The target is a Knr4/Smi1-like domain-containing protein: MNAVIDGLMLELEQQLEEKVAEDLRDLLDEYKQLEGAAPEQLQLFEAEFGIRLPQDFRSFYNKKNGSGYGFHVLYPGNEGDGEYTPFYLMSLDEMREVKSYFCERDERLDAYYSSEEIQQLDPEIKPYLFHKAWYPFATMAGGSLYLMLDFDPAEPGTSGQIIMYVHDPDFVYYIAPSFTELLRASNRNLRTEIEEVDY

The starting nanobody, numbered sequentially along the chain, is: EVQLVESGGGLVQPGGSLRLSCAASGRGLGIYTMGWFRQAPGKGRELVASISGFNGRTYYPDSVEGRFTISRDNAKRMVYLQMNSLRAEDTAVYYCAATRGPLRDGSADYWGQGTQVTVSS

A model of the two together, with the target as the first chain:
Amino acid sequence: MNAVIDGLMLELEQQLEEKVAEDLRDLLDEYKQLEGAAPEQLQLFEAEFGIRLPQDFRSFYNKKNGSGYGFHVLYPGNEGDGEYTPFYLMSLDEMREVKSYFCERDERLDAYYSSEEIQQLDPEIKPYLFHKAWYPFATMAGGSLYLMLDFDPAEPGTSGQIIMYVHDPDFVYYIAPSFTELLRASNRNLRTEIEEVDY
Amino acid sequence: EVQLVESGGGLVQPGGSLRLSCAASGRGLGIYTMGWFRQAPGKGRELVASISGFNGRTYYPDSVEGRFTISRDNAKRMVYLQMNSLRAEDTAVYYCAATRGPLRDGSADYWGQGTQVTVSS
């Protein structure tokens, strides 16, 4: 049980109810009916990959196993950005599928970037292009952006921190210290800066 | 298509301050890293400040750290470079730039026309 995650999920659903455009109402209805992953499903996922999902992430997924394919509920970004790329949360099965071909092996940044370019990498992230410790859990249509759990951060980072992979030119960015903080920032953006959800 | 237009350059005394502005137009600017480069005569372009589109984090090389500040106002589609404690070696043409991914040495997807900054007594 996680009262913070429960409150954030309630807020999220209220905001979507208020702001989702008419032609997306069927997707919203499907989201409201989604079931969570059973504890056994979460345990099997963890055992398959030899990881422990953060408790806040588990708490969300125990109530909603993703957000439904293509129903974008996350709006990461900075306060005041004005324009946000929305993400949908992948189910455990979708996460498993993506992991089978993405970040399934290590590949270092210095094979592709100069040391001067790598100095621009956020200090919480180890200098990989792909890392087996990164677990994609959210994406957008076309799959060119991924939010990922990072279980092998650099020194100032925290295990389970949120990073984003950006295809073209293939680079990674620090987003949030936890799933809770990602969801908190996303809900703020949705509440205060997005008048209508329409995609 | 992104277009970048710099302004605010000029002549300033050593120790003075100057604020450069970059007006940006185009869609999807939030996924770009915005930055400022400078180029002194006979030299290559060097990065002096950048601000990430994804997390708003800034980067400065040692030569300007503590003196220059980059900022971004997405509502106005503006990027600013506040330059304090200016020195003669800061004399250069300053260019606003935008790219996806890290800013490369002297290279970006889009460039402004440049604005001259001259630090002289």
């Amino acid at each position: 049980m996680n009262a913070v995650i429960d409150g954030l999920m309630l807020e999220l659903e209220q905001q979507l109810e208020e702001k989702v455009a008419e032609d997306l109402r069927d997707l919203l209805d499907e989201y409201k009916q989604l079931e969570g992953a059973a504890p056994e499903q979460l345990q099997l996922f963890e055992a398959e990959f030899g990881i422990r999902l953060p408790q806040d992430f588990r708490s969300f997924y125990n109530k909603k196993n993703g957000s439904g394919y293509g129903f974008h509920v996350l709006y990461p970004g900075n306060e005041g950005d004005g324009e946000y790329t929305p993400f949908y949360l992948m189910s455990l099965d979708e996460m498993r599928e993506v992991k089978s071909y993405f970040c399934e092996r290590d590949e270092r940044l210095d094979a592709y970037y100069s040391s001067e370019e790598i100095q621009q990498l956020d200090p919480e992230i180890k200098p990989y292009l792909f890392h087996k410790a990164w677990y994609p859990f959210a994406t957008m249509a076309g799959g060119s952006l991924y939010l990922m759990l990072d279980f092998d951060p650099a020194e100032p980072g925290t295990s389970g921190q949120i990073i984003m992979y950006v295809h073209d030119p293939d680079f990674v960015y620090y987003i949030a210290p936890s799933f809770t903080e990602l969801l908190r920032a996303s809900n703020r953006n949705l509440r205060t800066e997005i008048e209508e959800v329409d995609y | 298509e992104v277009q970048l237009v710099e302004s605010g350059g000029g002549l300033v005394q050593p120790g003075g301050s100057l604020r450069l502005s970059c007006a940006a137009s185009g869609r999807g600017l939030g996924i770009y890293t915005m930055g400022w480069f400078r180029q002194a005569p006979g030299k290559g372009r060097e990065l002096v400040a950048s601000i990430s589109g994804f997390n708003g984090r800034t980067y400065y090389p040692d030569s300007v750290e503590g003196r220059f500040t980059i900022s971004r106002d997405n509502a106005k589609r503006m990027v600013y470079l506040q330059m304090n404690s200016l020195r003669a070696e800061d004399t250069a043409v300053y260019y606003c730039a935008a790219t996806r991914g890290p800013l490369r040495d002297g290279s970006a997807d889009y460039w402004g026309q440049g604005t001259q900054v001259t630090v002289s007594s």

Every structure and effect on binding here is a computed prediction, not a measurement.

## Position 54

Would the F54->P mutant be a stronger or a weaker candidate for binding, given that the binder's F54, in CDR2, rests against the target's M164, V166 and Y173?

Stronger, the prediction suggests, and it becomes the best design so far. Proline keeps target M164 and Y173 but gives up V166. Binder S52 now meets target Y173, and binder R100 hydrogen-bonds to the target's D168 backbone. The compact, rigid ring may steady the loop while still covering this hydrophobic patch.

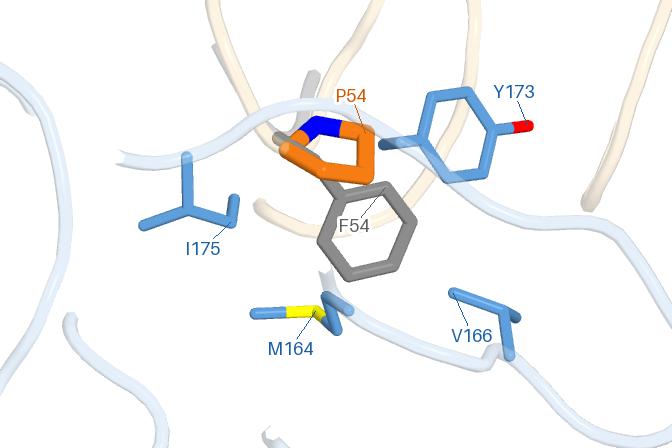
F54->P beside target M164, V166 and Y173, with the old side chain gray, the new one orange and target residues blue. Here and below, any dashes link polar atoms that lie close in one sampled model; the text goes by what most predictions agree on, which may be fewer bonds.

## Positions 52 and 102

The binder's S52, in CDR2, lies against target Y173, and its P102, in CDR3, against target Y113, E117, Q120 and F171. Does S52->A + P102->N compromise recognition?

Yes, predicted recognition is badly compromised, and both edits are dropped. A52 still meets target Y173. N102 keeps target Q120 and makes a backbone hydrogen bond to Y173, but loses Y113, E117 and F171. A polar amide may suit that partly aromatic pocket poorly, though the lost serine hydroxyl could also matter.

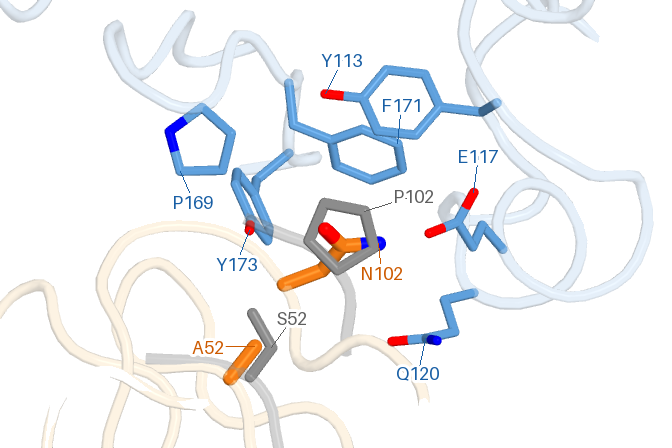
S52->A + P102->N with target Y113, E117, Q120, F171 and Y173.

## Positions 33 and 56

Which way does binding move with T33->N + G56->L? The binder's T33, in CDR1, only grazes target Y173, as its G56, in CDR2, does target N78.

Upward: predicted binding improves, and both edits are carried forward. N33 lies against target Y173 and hydrogen-bonds to it, while L56 settles against target N78. Binder N55 and N74 lose hydrogen bonds to target N78 and D81, respectively. Either longer side chain could be closing a gap.

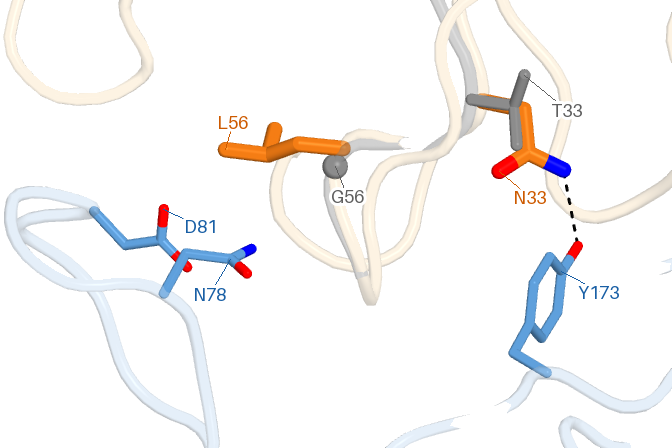
T33->N + G56->L near target N78, D81 and Y173.

## Position 102

Can you tell me whether binding gets worse or better with P102->I, where the binder's proline now touches target Y113, E117 and F171?

Most likely neither, by the prediction, so proline stays. Isoleucine keeps those partners and adds target Q120. The pocket seems about equally content with either modest nonpolar side chain.

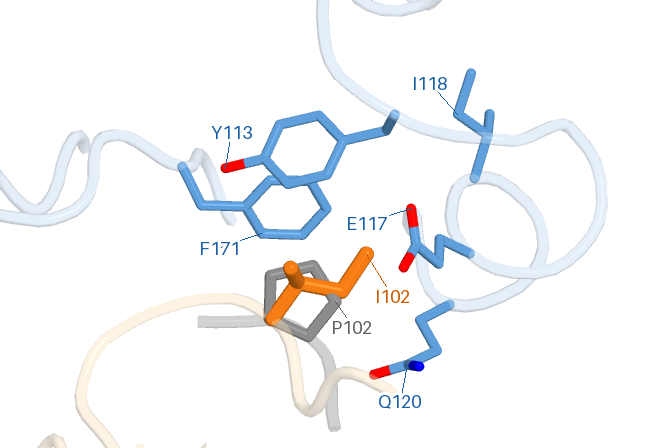
P102->I among target Y113, E117, Q120 and F171.

## Positions 52, 59 and 100

The binder's S52 touches target Y173, its Y59 lies along target Q119 and Q120 and hydrogen-bonds to Q119, and its R100, in CDR3, bonds to the target's H167 backbone. How does S52->E + Y59->R + R100->I change binding?

It severely erodes predicted binding, and the mutant is discarded. No reliable bound arrangement emerges, so there are no new contacts to read. Glutamate might crowd target Y173, and arginine lacks tyrosine's ring, but no single edit can be blamed.

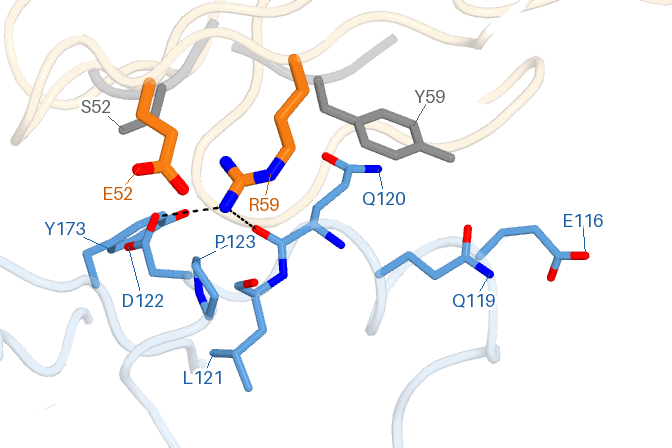
S52->E + Y59->R, shown with target Q119, Q120 and Y173.

## Position 101

Would you expect G101->L to help engagement, when this CDR3 glycine of the binder only brushes target P169 and Y173?

No, it is predicted to hinder engagement greatly, so glycine stays. Leucine reaches target Y113 and P169, and binder S50 gains a hydrogen bond to target Q120. However, binder I31 leaves target L145 and binder S52 leaves target Y173. The loop probably needs glycine's small size or backbone freedom to seat properly.

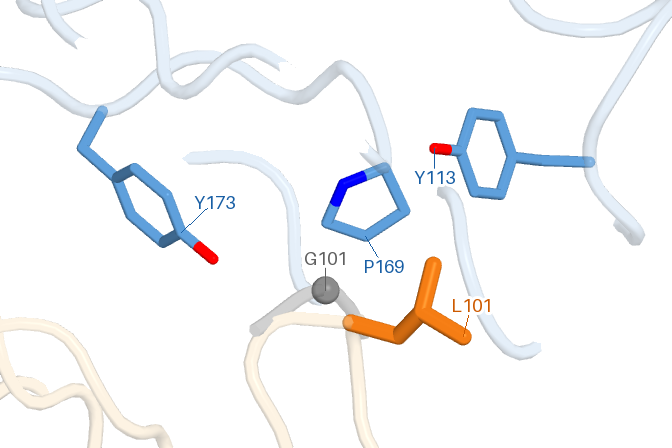
G101->L beside target Y113, P169 and Y173.

## Position 100

The binder's R100 hydrogen-bonds to the backbone of target H167. Would R100->L make a stronger or a weaker candidate?

Neither; the two seem equivalent in the prediction, and arginine is kept. Leucine trades the bond for nonpolar contact with target V166. Binder R27 gains a salt bridge to target E83 and binder P54 meets target M164, while binder S52 leaves target Y173. These changes may cancel, and positive charge appears dispensable at 100.

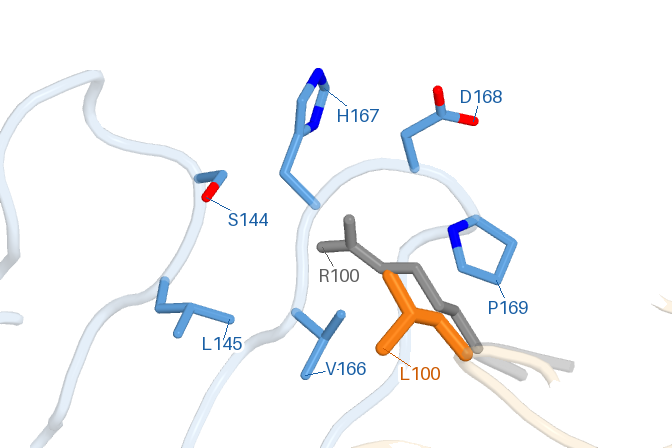
R100->L near target V166, H167 and D168.

## Positions 53, 56 and 102

Does G53->A + L56->G + P102->I compromise recognition? The binder's G53, in CDR2, skims target N78, its L56 leans on that same residue, and its P102 touches target Y113, E117 and F171.

No, predicted recognition improves, and this becomes the best design so far. A53 grazes target D81, the restored G56 grazes N78, and I102 adds P169 to proline's partners. Binder L47 meets target Q120 and binder P54 meets target M164, though binder I31 leaves target L145. Since P102->I alone made little difference, the gain probably involves the CDR2 edits or the combination.

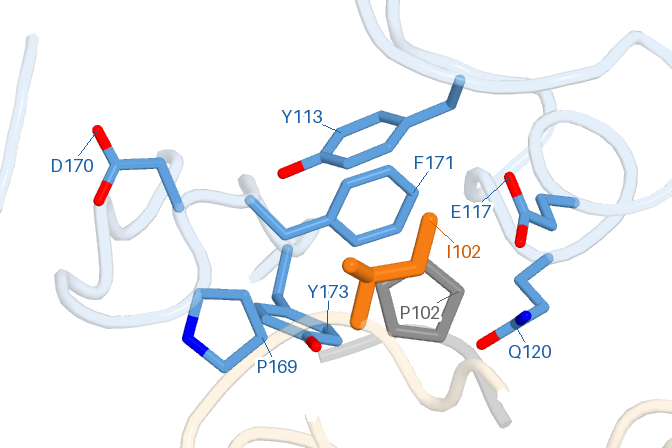
P102->I among target Y113, E117, P169 and F171.

## Position 100 again

The binder's R100 now makes only glancing contact with target V166, H167, D168 and Y173. In which direction does R100->K shift binding?

Downward: predicted binding deteriorates, and arginine stays. Lysine finds no lasting partner. Binder G101 loses its backbone hydrogen bond to target Y173, and binder R57 no longer lies against target D122. As leucine was tolerated earlier, touching the target and supporting the loop may matter more here than charge.

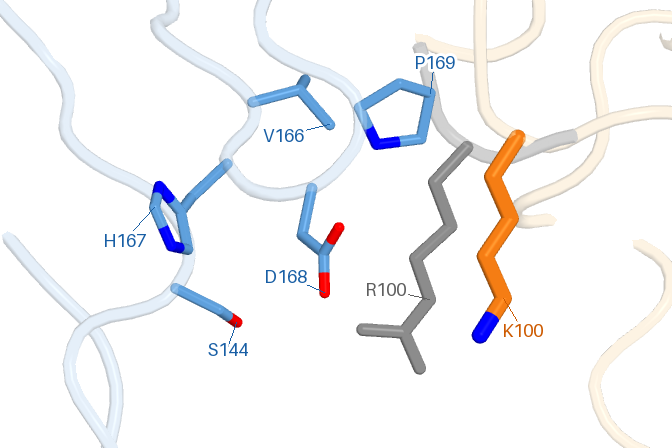
R100->K near target V166, H167 and D168.

## Position 57

Does binding get worse or better with R57->H? The binder's R57, in CDR2, lies against target D122 and Y174 and forms salt bridges with D122 and E124.

Much worse, according to the prediction, so the edit is dropped. Histidine hydrogen-bonds to target D122 but loses the salt bridges and Y174. Binder L29 gains a backbone bond to target E83. Shorter and mostly uncharged, histidine probably cannot satisfy this acidic patch.

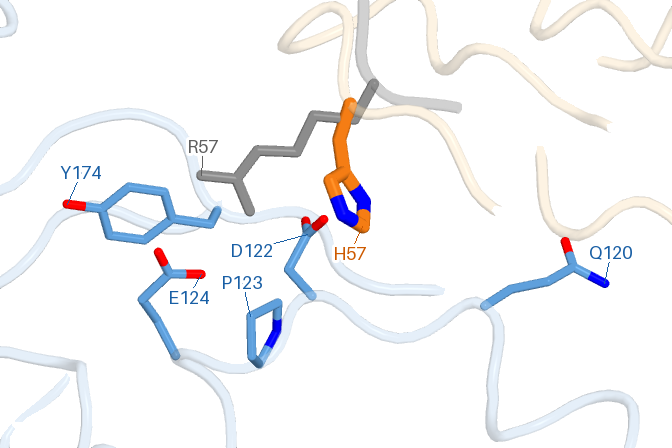
R57->H beside target D122, E124 and Y174.

## Position 57 again

How does R57->E change binding, with that same binder arginine paired to target D122 and E124 and resting on Y174?

It sharply erodes predicted binding, and arginine is retained. The mutant has no dependable placement on the target. Glutamate would face acidic residues and presumably repel them. Together with the histidine result, this points to a need for a long, positive side chain.

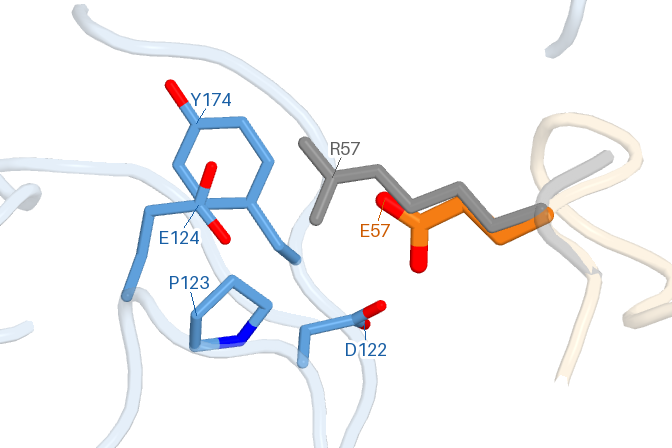
R57->E laid onto the earlier design's pose, with target D122, E124 and Y174.

## Positions 102 to 104

In CDR3, the binder's I102 touches target Y113, E117, P169 and F171, and its L103 backbone bonds to target Q120. Its R104 lies against target Y113 and forms a salt bridge with E117. Should I102->Y + L103->Y + R104->N help engagement?

No, the prediction has it hindering engagement badly, and none of the edits is kept. Y102 loses target F171, Y103 keeps the backbone bond, and N104 loses target Y113 and replaces the salt bridge with a hydrogen bond. Binder L47 also leaves target Q120. Extra bulk, lost charge or both may be responsible.

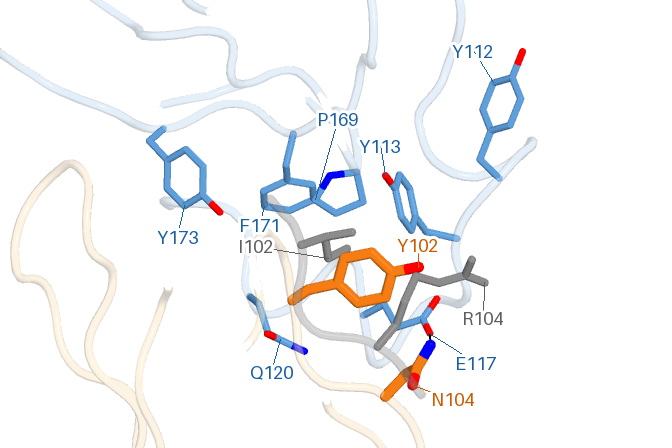
I102->Y + R104->N with target Y113, E117, P169 and F171.

## Position 33

Would N33->S be a stronger or a weaker candidate, given the hydrogen bond from binder N33 to target Y173?

Weaker, the prediction indicates, so asparagine stays. Serine makes no persistent contact, although the binder's I102 backbone picks up a bond to target Y173. Like the original threonine, serine is probably too short to engage that tyrosine well.

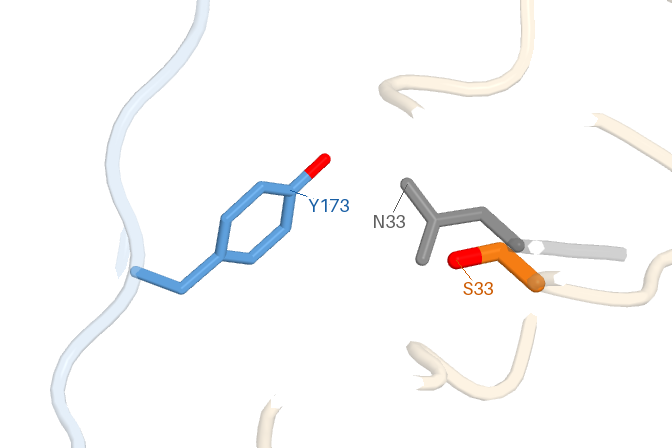
N33->S near target Y173.

## Position 109

The binder's D109, in CDR3, has no lasting contact with the target. Does D109->N compromise recognition?

No, predicted recognition improves, making this the best design so far. Asparagine has no steady partner either, but binder T99 now rests on target P169. The contacts explain little. Removing a negative charge near an acidic surface that includes target D168 may let the loop settle closer.

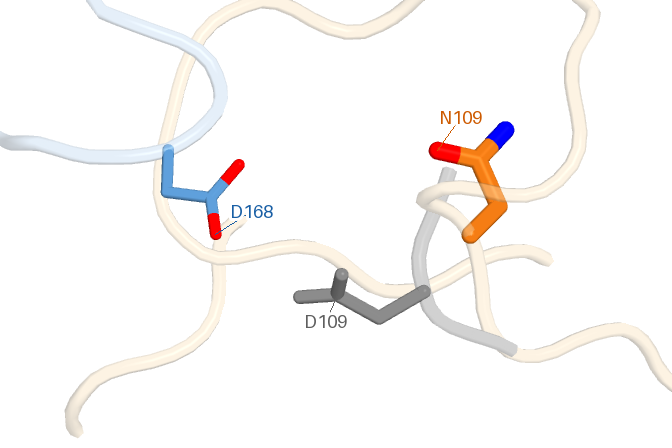
D109->N with target D168.

## Positions 55, 102 and 103

The binder's N55, in CDR2, hydrogen-bonds with target N78, D122 and Y174. Its I102 sits among target Y113, E117, P169 and F171, and its L103 backbone bonds to target Q120. Which way does N55->F + I102->L + L103->S move binding?

Steeply downward in the prediction, and the mutant is set aside. No trustworthy complex is obtained. Phenylalanine cannot make asparagine's side-chain hydrogen bonds, which is a plausible cause, but the CDR3 edits may contribute too.

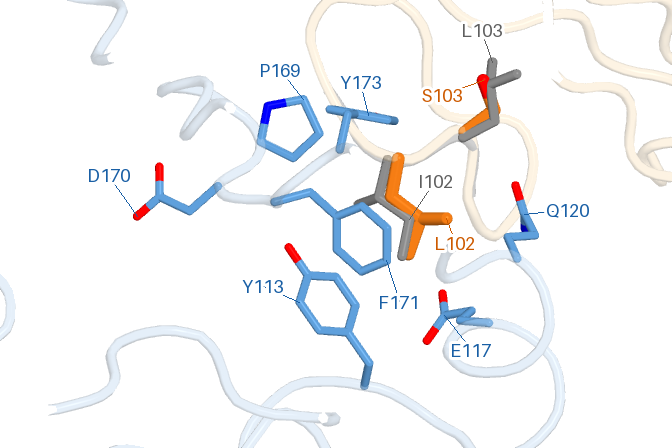
I102->L + L103->S, shown with target Y113, E117, Q120 and F171.

## Positions 29, 59 and 102

Is binding worse or better with L29->R + Y59->N + I102->W? The binder's L29, in CDR1, bonds through its backbone to target E83, its Y59 lies along target Q119 and Q120, and its I102 occupies the pocket by target Y113 and F171.

Far worse, by the prediction, so the edits are dropped. W102 adds contacts with target L109, I118 and Q120 and hydrogen bonds to Y113, P169 and D170. Yet R29 and N59 only skim the target, binder G30 loses its bond to target E83, and binder N33 loses its bond to target Y173. A richer pocket apparently cannot offset losses elsewhere, though each edit's share is unknown.

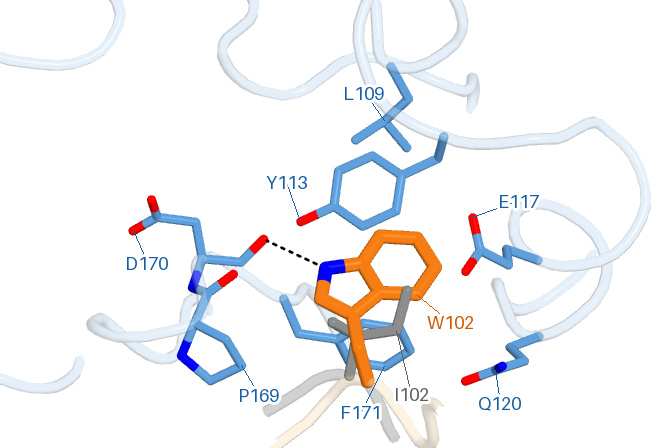
I102->W among target L109, Y113, P169, D170 and F171.

## Position 103

The binder's L103 hydrogen-bonds through its backbone to target Q120. What does L103->P do to binding?

It greatly erodes predicted binding, and leucine stays. The backbone bond survives, and binder N74 gains a bond to target D81, but binder L47, P54 and T99 lose target Q120, M164 and P169, respectively. Proline's constrained backbone may reshape CDR3 and shift the whole nanobody.

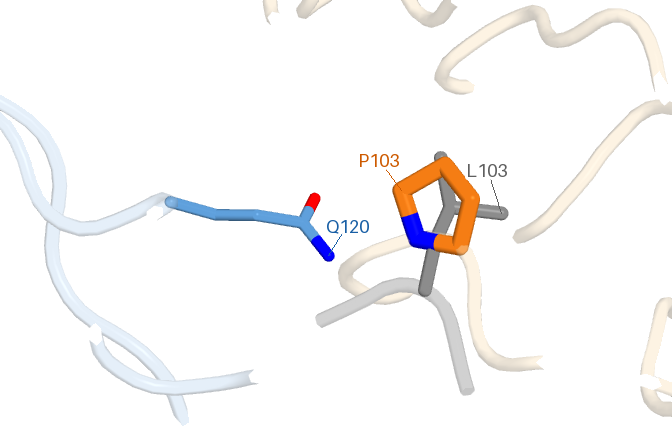
L103->P beside target Q120.

## What the target wants

The overall best design carries T33->N + G53->A + F54->P + P102->I + D109->N and is predicted to bind far better than the start: EVQLVESGGGLVQPGGSLRLSCAASGRGLGIYNMGWFRQAPGKGRELVASISAPNGRTYYPDSVEGRFTISRDNAKRMVYLQMNSLRAEDTAVYYCAATRGILRDGSANYWGQGTQVTVSS

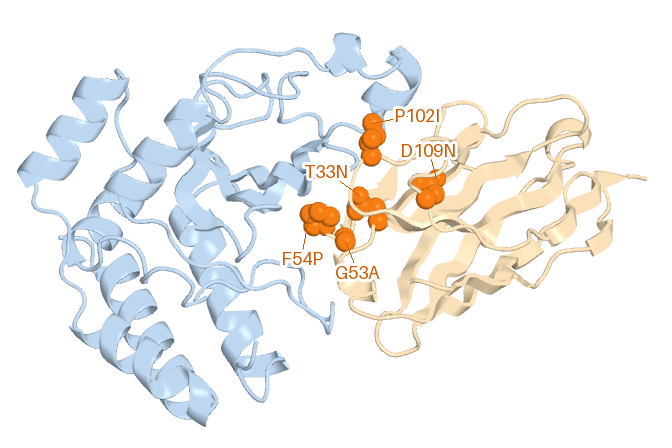
The final complex, with the target pale blue, the binder pale orange and side chains that differ from the start as orange spheres.

The predictions favor a long, positive arginine at binder 57 against target D122 and E124, asparagine at 33 to reach target Y173, and compact proline at 54 over target M164 and Y173. In CDR3 they favor glycine at 101, proline or isoleucine at 102 beside target Y113 and F171, arginine or leucine at 100, and neutral asparagine at 109.

Binder N55, Y59 and R104 also carry the modelled interface, offering hydrogen bonds around target D122, an aromatic ring along Q119 and Q120, and a positive charge for E117. They were changed only alongside other residues, so their individual importance is less certain.

The predictions argue against histidine or glutamate at binder 57, serine at 33, lysine at 100, bulk at 101 and proline at 103. They tend to favor keeping the loops seated together over adding contacts at any one position.